# Mutating a minibinder against DprA

Our target was the DNA-protecting protein DprA.

Target sequence: MKHRELTHAGRVDWLRLGRTPQVGPVTFAKLIERYGTASEALEALPGLAAKGGRVNALKIVSRDEAEAELSATEEFGARMLMACEPDYPSLLAVLDPPPPVISVQGRLEPDASPCCAIVGSRNASAIGVRLARDMARELGLAGITIVSGLARGIDGAAHTGSIETGTIAVLASGLDYIYPPEHAELHHDIARRGLLVSESPLGAVPAARDFPRRNRLISGLSLGTVIIEAAMRSGSLITARLAAEQGREVMATPGSPLDPRAKGSNRLIREGAALIESAGDVLDILRQAKRPVAAESDTPEYETELNEEPDAGARARITDLLSPSPVSIDELVRQSGASAGEVHGVLIELELAGRATVLPGGQVQTCYPDDQD

Starting binder: MSEYFKKFQEHLDKWLEENGIDFDDLTQEDYLKFFNAMLDYLEEHPDDDDIGAYEEFLKFASYLEKLRR

Predicted complex (target, then binder):
Amino acid sequence: MKHRELTHAGRVDWLRLGRTPQVGPVTFAKLIERYGTASEALEALPGLAAKGGRVNALKIVSRDEAEAELSATEEFGARMLMACEPDYPSLLAVLDPPPPVISVQGRLEPDASPCCAIVGSRNASAIGVRLARDMARELGLAGITIVSGLARGIDGAAHTGSIETGTIAVLASGLDYIYPPEHAELHHDIARRGLLVSESPLGAVPAARDFPRRNRLISGLSLGTVIIEAAMRSGSLITARLAAEQGREVMATPGSPLDPRAKGSNRLIREGAALIESAGDVLDILRQAKRPVAAESDTPEYETELNEEPDAGARARITDLLSPSPVSIDELVRQSGASAGEVHGVLIELELAGRATVLPGGQVQTCYPDDQD
Amino acid sequence: MSEYFKKFQEHLDKWLEENGIDFDDLTQEDYLKFFNAMLDYLEEHPDDDDIGAYEEFLKFASYLEKLRR
Repeated sequence: MKHRELTHAGRVDWLRLGRTPQVGPVTFAKLIERYGTASEALEALPGLAAKGGRVNALKIVSRDEAEAELSATEEFGARMLMACEPDYPSLLAVLDPPPPVISVQGRLEPDASPCCAIVGSRNASAIGVRLARDMARELGLAGITIVSGLARGIDGAAHTGSIETGTIAVLASGLDYIYPPEHAELHHDIARRGLLVSESPLGAVPAARDFPRRNRLISGLSLGTVIIEAAMRSGSLITARLAAEQGREVMATPGSPLDPRAKGSNRLIREGAALIESAGDVLDILRQAKRPVAAESDTPEYETELNEEPDAGARARITDLLSPSPVSIDELVRQSGASAGEVHGVLIELELAGRATVLPGGQVQTCYPDDQD
Repeated sequence: MSEYFKKFQEHLDKWLEENGIDFDDLTQEDYLKFFNAMLDYLEEHPDDDDIGAYEEFLKFASYLEKLRR
């Protein structure tokens, strides 16, 4: 995402595009790349949706609605950050793609210090809780800001250990929604002394799909992610996978092979995550890590103005390859015989029509709202 | 319906019965209690080859959210 200063009108249109229900982060990024501005992209949306087969008018967020959300966010005492703006967290901005819009609340500036995530089990052992708190404290004293999700167990301990030195909580809800309820006091402390981050508008309650979506920001804000305890069915393993996909360091503490709380984290180590036992181990790894940068378009793959108008045959071939099971965009290119530009163009059209979802990481599947019976 | 969806439906039905709640009367607060109970259940009942159970539960939960008006 290219760095730019937006006018107020530009921010309104950026938010309108990002809040339009069928416009996910991948399609958002492709639309900005193709049309240059959110204003131009918004003008193109009805035509693109129609080409994807949409019958009903696409419900594009109005300027009045976006103005109201911007004002309400400011009145709440929060700041809205657009992915192209200089104040947007730099490690998040280099994701492919970055979240188009986030809101932040608190004293801590996102780029003031290098960040490391600490995540793990909701049902952590007493020893795991102590380790998370102590490691967060030691990393904080060494100048590292701790990132976590404000969940029960390891997340809460990591925040408690880092509240005085720098802590960022990434929420699955709006900034104003307290979840879990037992962390109400910690939520308020972070809002004052650290930083709360959310991709969701004020008033949003958490939904199941928001948790893995939120985990992408936990890893994306961070140079690396530490997994302290994770069972095989733990959501923190999703965060570790996302960190690896983002090219970030994955670190895990070892546990007994007889401890179910360690099976997932031990598996991460077996699969290549760094075994760590102390904050010192984490610091050594973070110092050696390359700072993530945006994938530069410095090697133009043929024409940067791809997204050519696909023909009816290409649309049909690509559409027929989709199912509720994810398929990679690379595989769609190979099997359809269409160019990468044609595939991306069709996928934009299908997502805007509500017939497909394009996921970060280059996966595509049929749309969830139409997947019932 | 997947084998996971059938199992999660059985858990929901049992949970609703144990708490005396009709699905049509399920509040957001009670839904989040069920959601958290299932996350705890999944962590307490791990399986080496069953990493996908968490992701399948998120799909089931999204389905319930659509049914709840």

Every structure and binding change described here was predicted by computation, not measured.

## Trial 1: p.Asn36Asp + p.Glu44Thr + p.Ser62Glu

In the binder's second helix, Asn36 hydrogen-bonded to target Arg122 and Tyr179, while Glu44 grazed target Asn123. In its third helix, Ser62 brushed target Ala208 and Arg209.

The prediction suggested a more potent binder, and this became the current lead. Asp36 kept the Tyr179 bond and formed salt bridges with target Arg122 and Arg152. Thr44 settled against Asn123, and binder Glu43 gained hydrogen bonds to target Asn123 and Ser234. A negative charge beside arginines plausibly helped, though no mutation was tested alone.

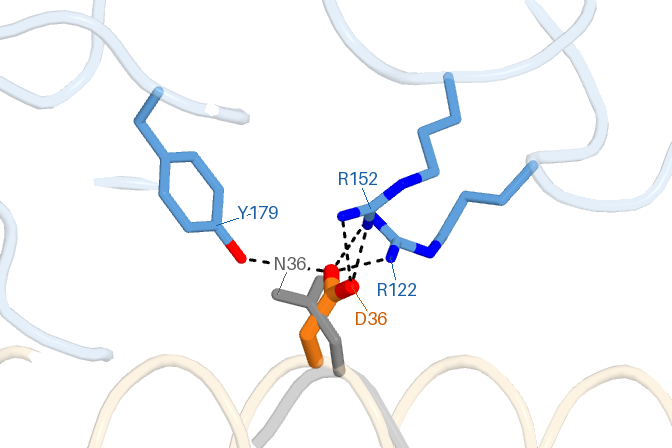
Here is p.Asn36Asp, with the old side chain gray, the new one orange, and target Arg122, Arg152 and Tyr179 blue. Each close-up shows one of several predicted models, with close polar atoms joined by dashes; the text follows the consensus of the predictions, so the two can differ.

## Trial 2: p.Glu43Phe + p.Leu58Pro

Binder Glu43, in helix 2, hydrogen-bonded to target Ser121, Arg122, Asn123 and Ser234. Leu58, in helix 3, rested on target Ala208 and Pro212.

For predicted binding, the pair was very harmful compared with the current lead. No reliable bound structure emerged. Phenylalanine cannot make glutamate's hydrogen bonds and proline tends to break helices, so either could have been responsible.

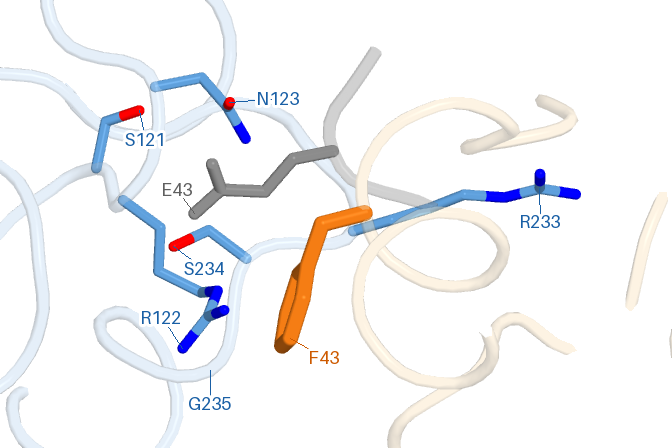
The p.Glu43Phe variant is overlaid on the earlier pose, near target Ser121, Arg122, Asn123 and Ser234.

## Trial 3: p.Gln28Tyr + p.Glu43Tyr

Gln28, in binder helix 2, touched target Val205 and hydrogen-bonded to the Pro206 backbone, while Glu43 held its polar network.

Introducing the tyrosines sharply lowered predicted affinity against the current lead. The binder's placement became uncertain, perhaps because a bulky ring at 43 could not replace a carboxylate accepting several hydrogen bonds.

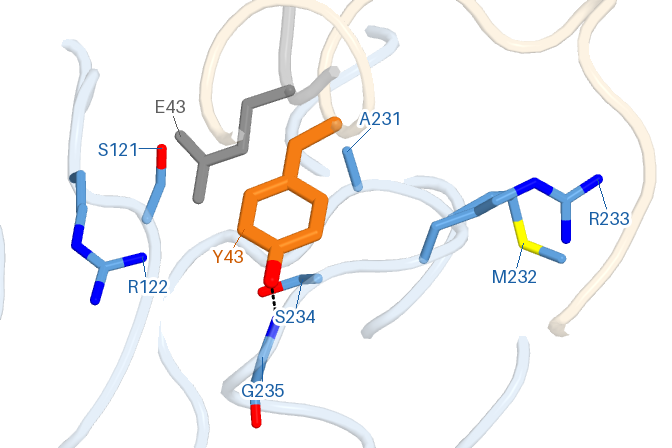
Here is p.Glu43Tyr with target Ser121, Arg122, Arg233 and Ser234.

## Trial 4: p.Asp36Tyr + p.Glu43His + p.His45Tyr

Binder Asp36 paired with target Arg122 and Arg152, Glu43 bonded around target Ser121, and the binder's loop residue His45 reached target Arg233 through a backbone hydrogen bond.

Relative to the current lead, the modelled mutations strongly disfavored complex formation. No new contacts could be trusted. Removing two acids from an arginine-rich site was a likely cause.

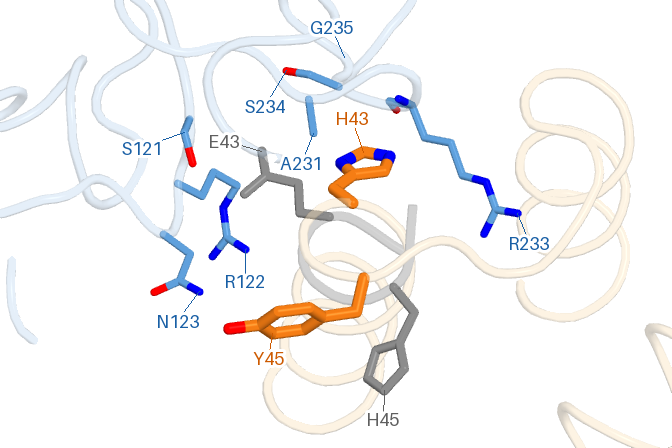
Both p.Glu43His and p.His45Tyr appear with target Ser121, Arg122, Asn123 and Arg233.

## Trial 5: p.Glu55His + p.Glu62Gly

On binder helix 3, Glu55 lay against target Ile238 and formed a salt bridge with Arg241. Glu62 only skimmed target Ala208 and Arg209.

So edited, the binder was expected to bind far less strongly than the current lead. It found no convincing position. Histidine probably gave up the salt bridge, and glycine may have loosened the helix.

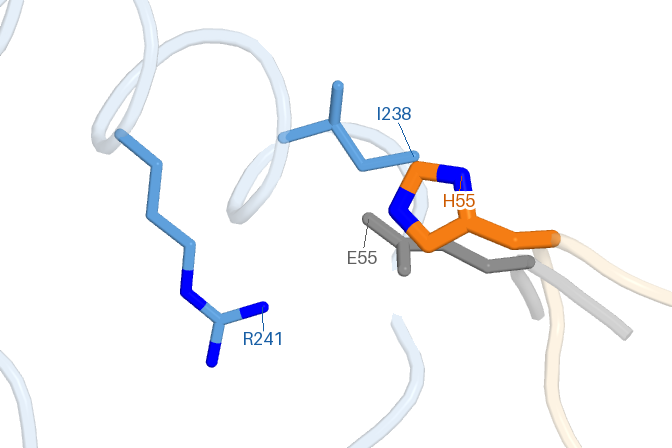
Here is p.Glu55His beside target Ile238 and Arg241.

## Trial 6: p.Glu62Arg + p.Glu65Met

One turn beyond the lightly engaged Glu62, binder Glu65 contacted target Ala207 and hydrogen-bonded to the Ala208 backbone.

These mutations rendered the binder much less potent than the current lead in the prediction. Without a dependable structure, we could only suspect the loss of that bond, or repulsion between the new arginine and target Arg209.

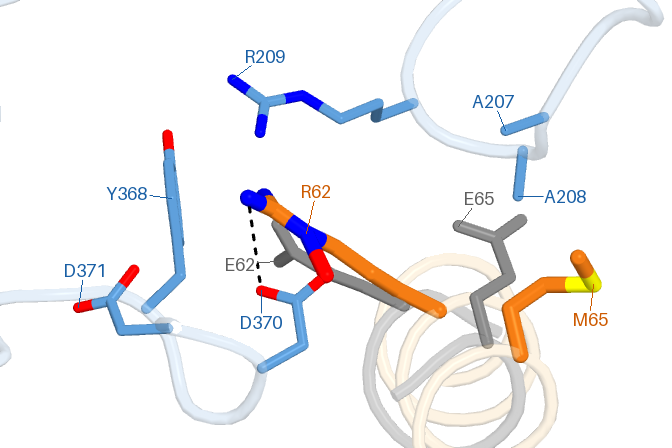
Both p.Glu62Arg and p.Glu65Met appear with target residues including Ala207, Ala208 and Arg209.

## Trial 7: p.Tyr31Met + p.Leu39Phe

Back on binder helix 2, Tyr31 scarcely reached target Ala208, and Leu39 leaned on target Arg122.

For computed binding, the pair was beneficial, and the variant became the current lead. Met31 made no lasting target contact, but Phe39 touched both Arg122 and target Phe211. Binder Glu29 picked up target Val205, and Leu32 gained a contact with Phe211 while Phe35 lost one. The larger ring at 39 may have filled the interface better, although an indirect contribution from Met31 remained possible.

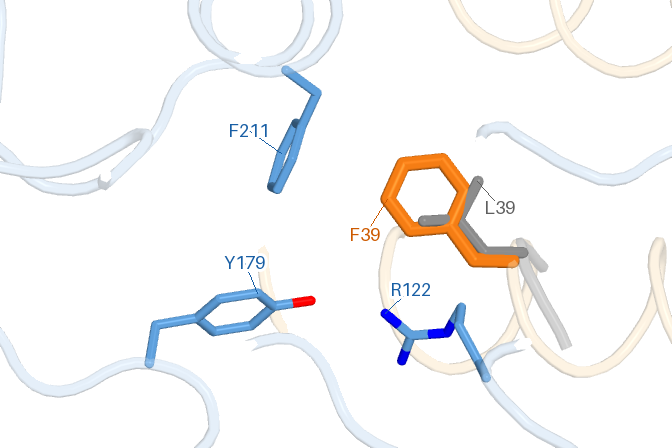
Here is p.Leu39Phe among target Arg122, Tyr179 and Phe211.

## Trial 8: p.Phe5Asp + p.Asp50Pro

Phe5, in binder helix 1, had no persistent target contact, and Asp50, in a binder loop, just brushed target Arg233.

Introducing these mutations dropped predicted affinity far below the current lead's. No trustworthy complex resulted, and the old contacts explained little. A charge replacing a hydrophobic residue, or a stiffened loop, might have disturbed the binder's own fold.

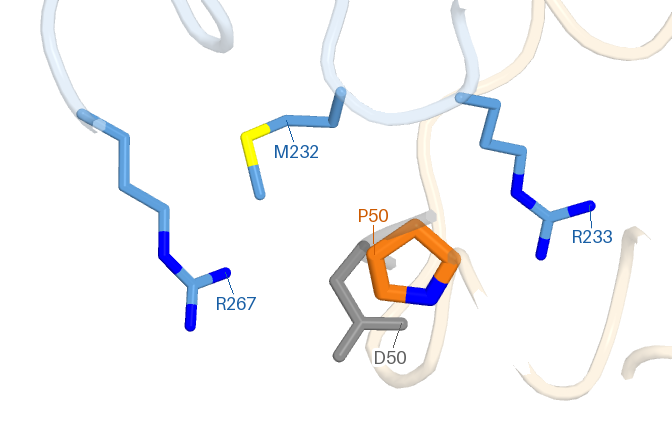
This view shows p.Asp50Pro with target Met232, Arg233 and Arg267.

## Trial 9: p.Arg69Glu

Arg69, at the binder's C-terminus, did not consistently touch the target.

Reversing its charge seemed to leave modelled complex formation unaffected, so the current lead stayed. Glu69 was equally unengaged, which presumably explained the indifference.

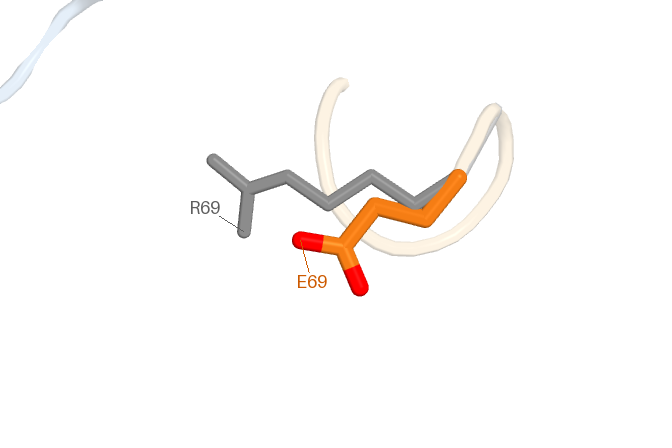
Here is p.Arg69Glu, with no target residue near enough to draw.

## Trial 10: p.Phe39Tyr + p.Asp50Glu + p.Leu58Ala

Binder Phe39 sat against target Arg122 and Phe211, Asp50 grazed target Arg233, and Leu58 covered target Pro212.

With these mutations, the binder was predicted to bind much less strongly than the current lead. Tyr39 only skimmed target Arg122, Ala208 and Pro212, Ala58 hardly reached Pro212, and Glu50 had no stable partner. Binder Glu29 lost Val205, while Leu42 and His45 lost Arg233. The added hydroxyl and the shortened side chain at 58 may both have spoiled the fit.

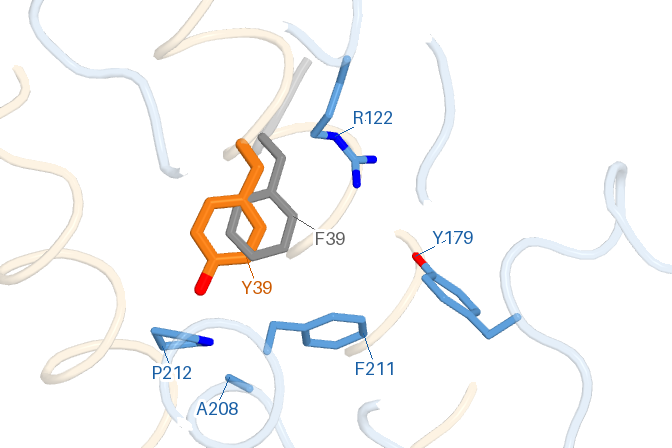
This view shows p.Phe39Tyr with target Arg122, Ala208, Phe211 and Pro212.

## Trial 11: p.Asp50Phe + p.Ala53Tyr

Both binder positions faced target Arg233, Asp50 loosely and Ala53, in helix 3, closely.

The calculation made this binder far less potent than the current lead and could not place it reliably. Two aromatic rings may have crowded a spot where alanine's methyl group had fitted.

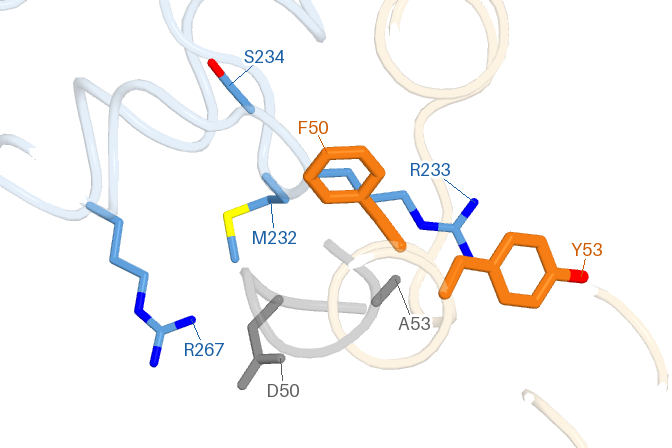
The p.Asp50Phe + p.Ala53Tyr variant is overlaid on the earlier pose, near target Met232, Arg233, Ser234 and Arg267.

## Trial 12: p.Leu32Lys + p.Glu55Asp + p.Glu65Gln

Leu32, in binder helix 2, nestled among target Tyr177, Tyr179, Pro206 and Phe211. Binder Glu55 paired with target Arg241, and Glu65 bonded to the target's Ala208 backbone.

For predicted binding, the combination was severely harmful relative to the current lead, and the bound arrangement was unresolved. Lysine in a hydrophobic patch was an obvious suspect, but shortening one acid and neutralizing another could also have mattered.

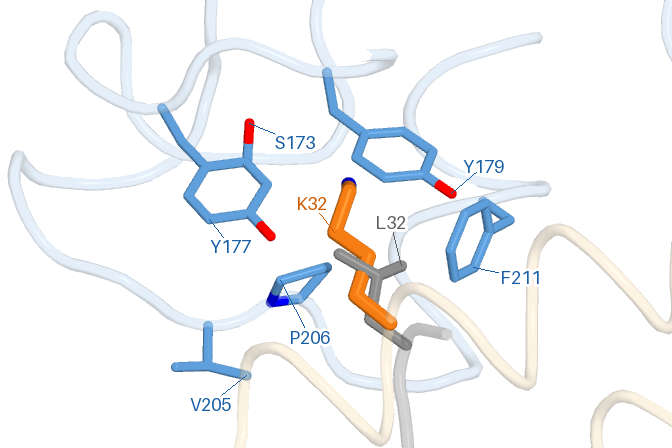
Here is p.Leu32Lys among target Tyr177, Tyr179, Pro206 and Phe211.

## Trial 13: p.Gln28Tyr + p.Ala53Arg

Binder Gln28 engaged target Val205 and the Pro206 backbone, while Ala53 abutted target Arg233.

Introducing the pair greatly lowered computed affinity from that of the current lead. Tyr28 preserved glutamine's contacts, but Arg53 held none. Binder Leu32 and Phe39 lost target Phe211, and Glu29 lost Val205, despite gains that included a salt bridge from Glu55 to target Arg209. A long, positive side chain facing Arg233 may have shifted the binder.

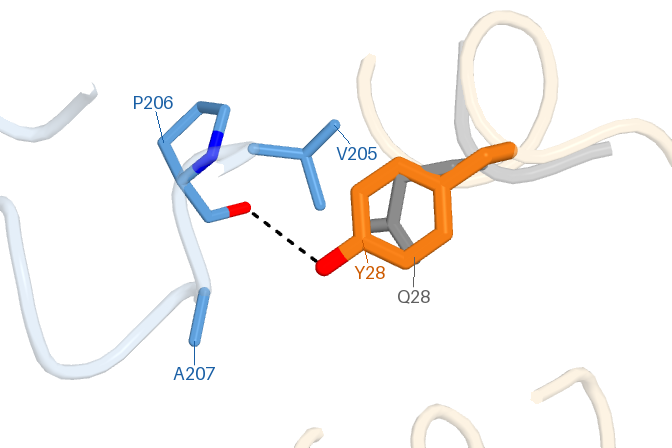
For p.Gln28Tyr, the old binder is overlaid on the new pose beside target Val205, Pro206 and Ala207.

## Trial 14: p.Asp24Glu

Asp24 lay in a binder loop without any regular target partner.

Relative to the current lead, the mutation left predicted complex formation about the same, and it was not kept. Glu24 carried the same charge and likewise found no partner, probably leaving the interface undisturbed.

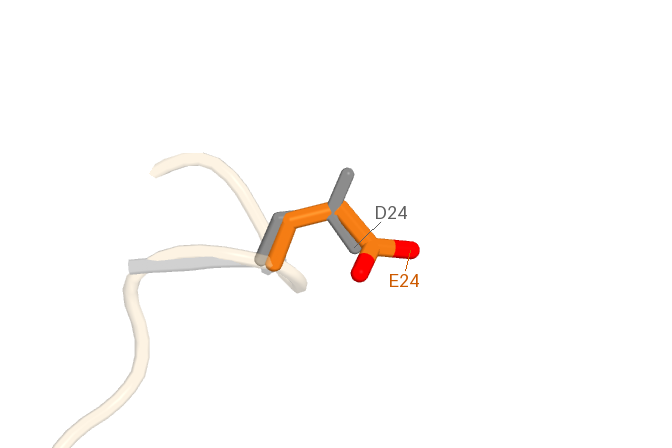
This view shows p.Asp24Glu, with no target residue within drawing distance.

## Trial 15: p.Phe35Met

Phe35, in binder helix 2, rested on target Ala208.

With methionine there, the binder was expected to bind more strongly than the current lead, which it replaced. Met35 touched target Ala207, Ala208 and Phe211, and binder Leu58 also gained contact with Ala208. Here a single mutation earned the credit, perhaps because a flexible chain followed the surface better than a rigid ring.

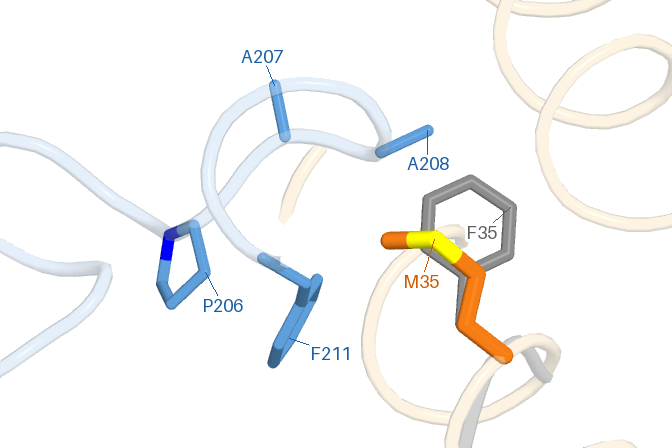
Here is p.Phe35Met with target Pro206, Ala207, Ala208 and Phe211.

## p.Tyr31Met + p.Phe35Met + p.Asn36Asp + p.Leu39Phe + p.Glu44Thr + p.Ser62Glu

The best design carried the mutations of trials 1, 7 and 15, and its predicted binding far surpassed that of the starting binder.

Final binder: MSEYFKKFQEHLDKWLEENGIDFDDLTQEDMLKFMDAMFDYLETHPDDDDIGAYEEFLKFAEYLEKLRR

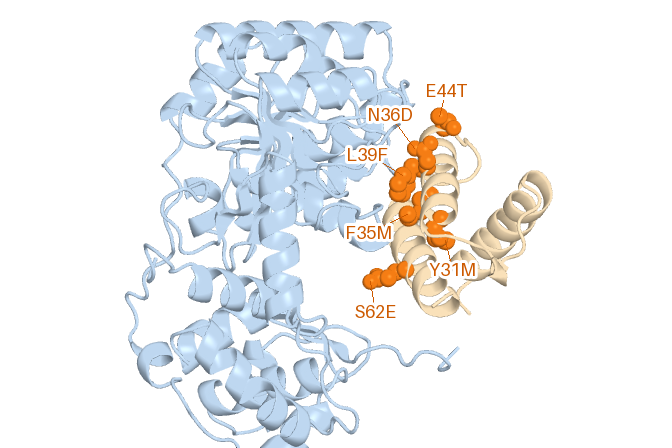
The final complex shows the target in pale blue, the binder in pale orange and the mutated side chains as orange spheres.

So what did DprA want from a binder? The predictions favored hydrophobic side chains along helix 2, with Leu32, Met35 and Phe39 gathered around target Phe211. They also favored well-placed acids: Asp36 facing target Arg122 and Arg152, Glu43 at the target's Ser121 to Asn123 loop, Glu55 opposite target Arg241, and Glu65 at the target's Ala208 backbone. A small Ala53 against target Arg233 and a full-sized Leu58 against target Pro212 completed the picture.

They disfavored variants with rings at binder position 43, bulk at 53, lysine at 32, tyrosine at 36 or 39, proline at 50 or 58, or replacements for Glu55 and Glu65. All those warnings came from combined mutations, so each remained an inference.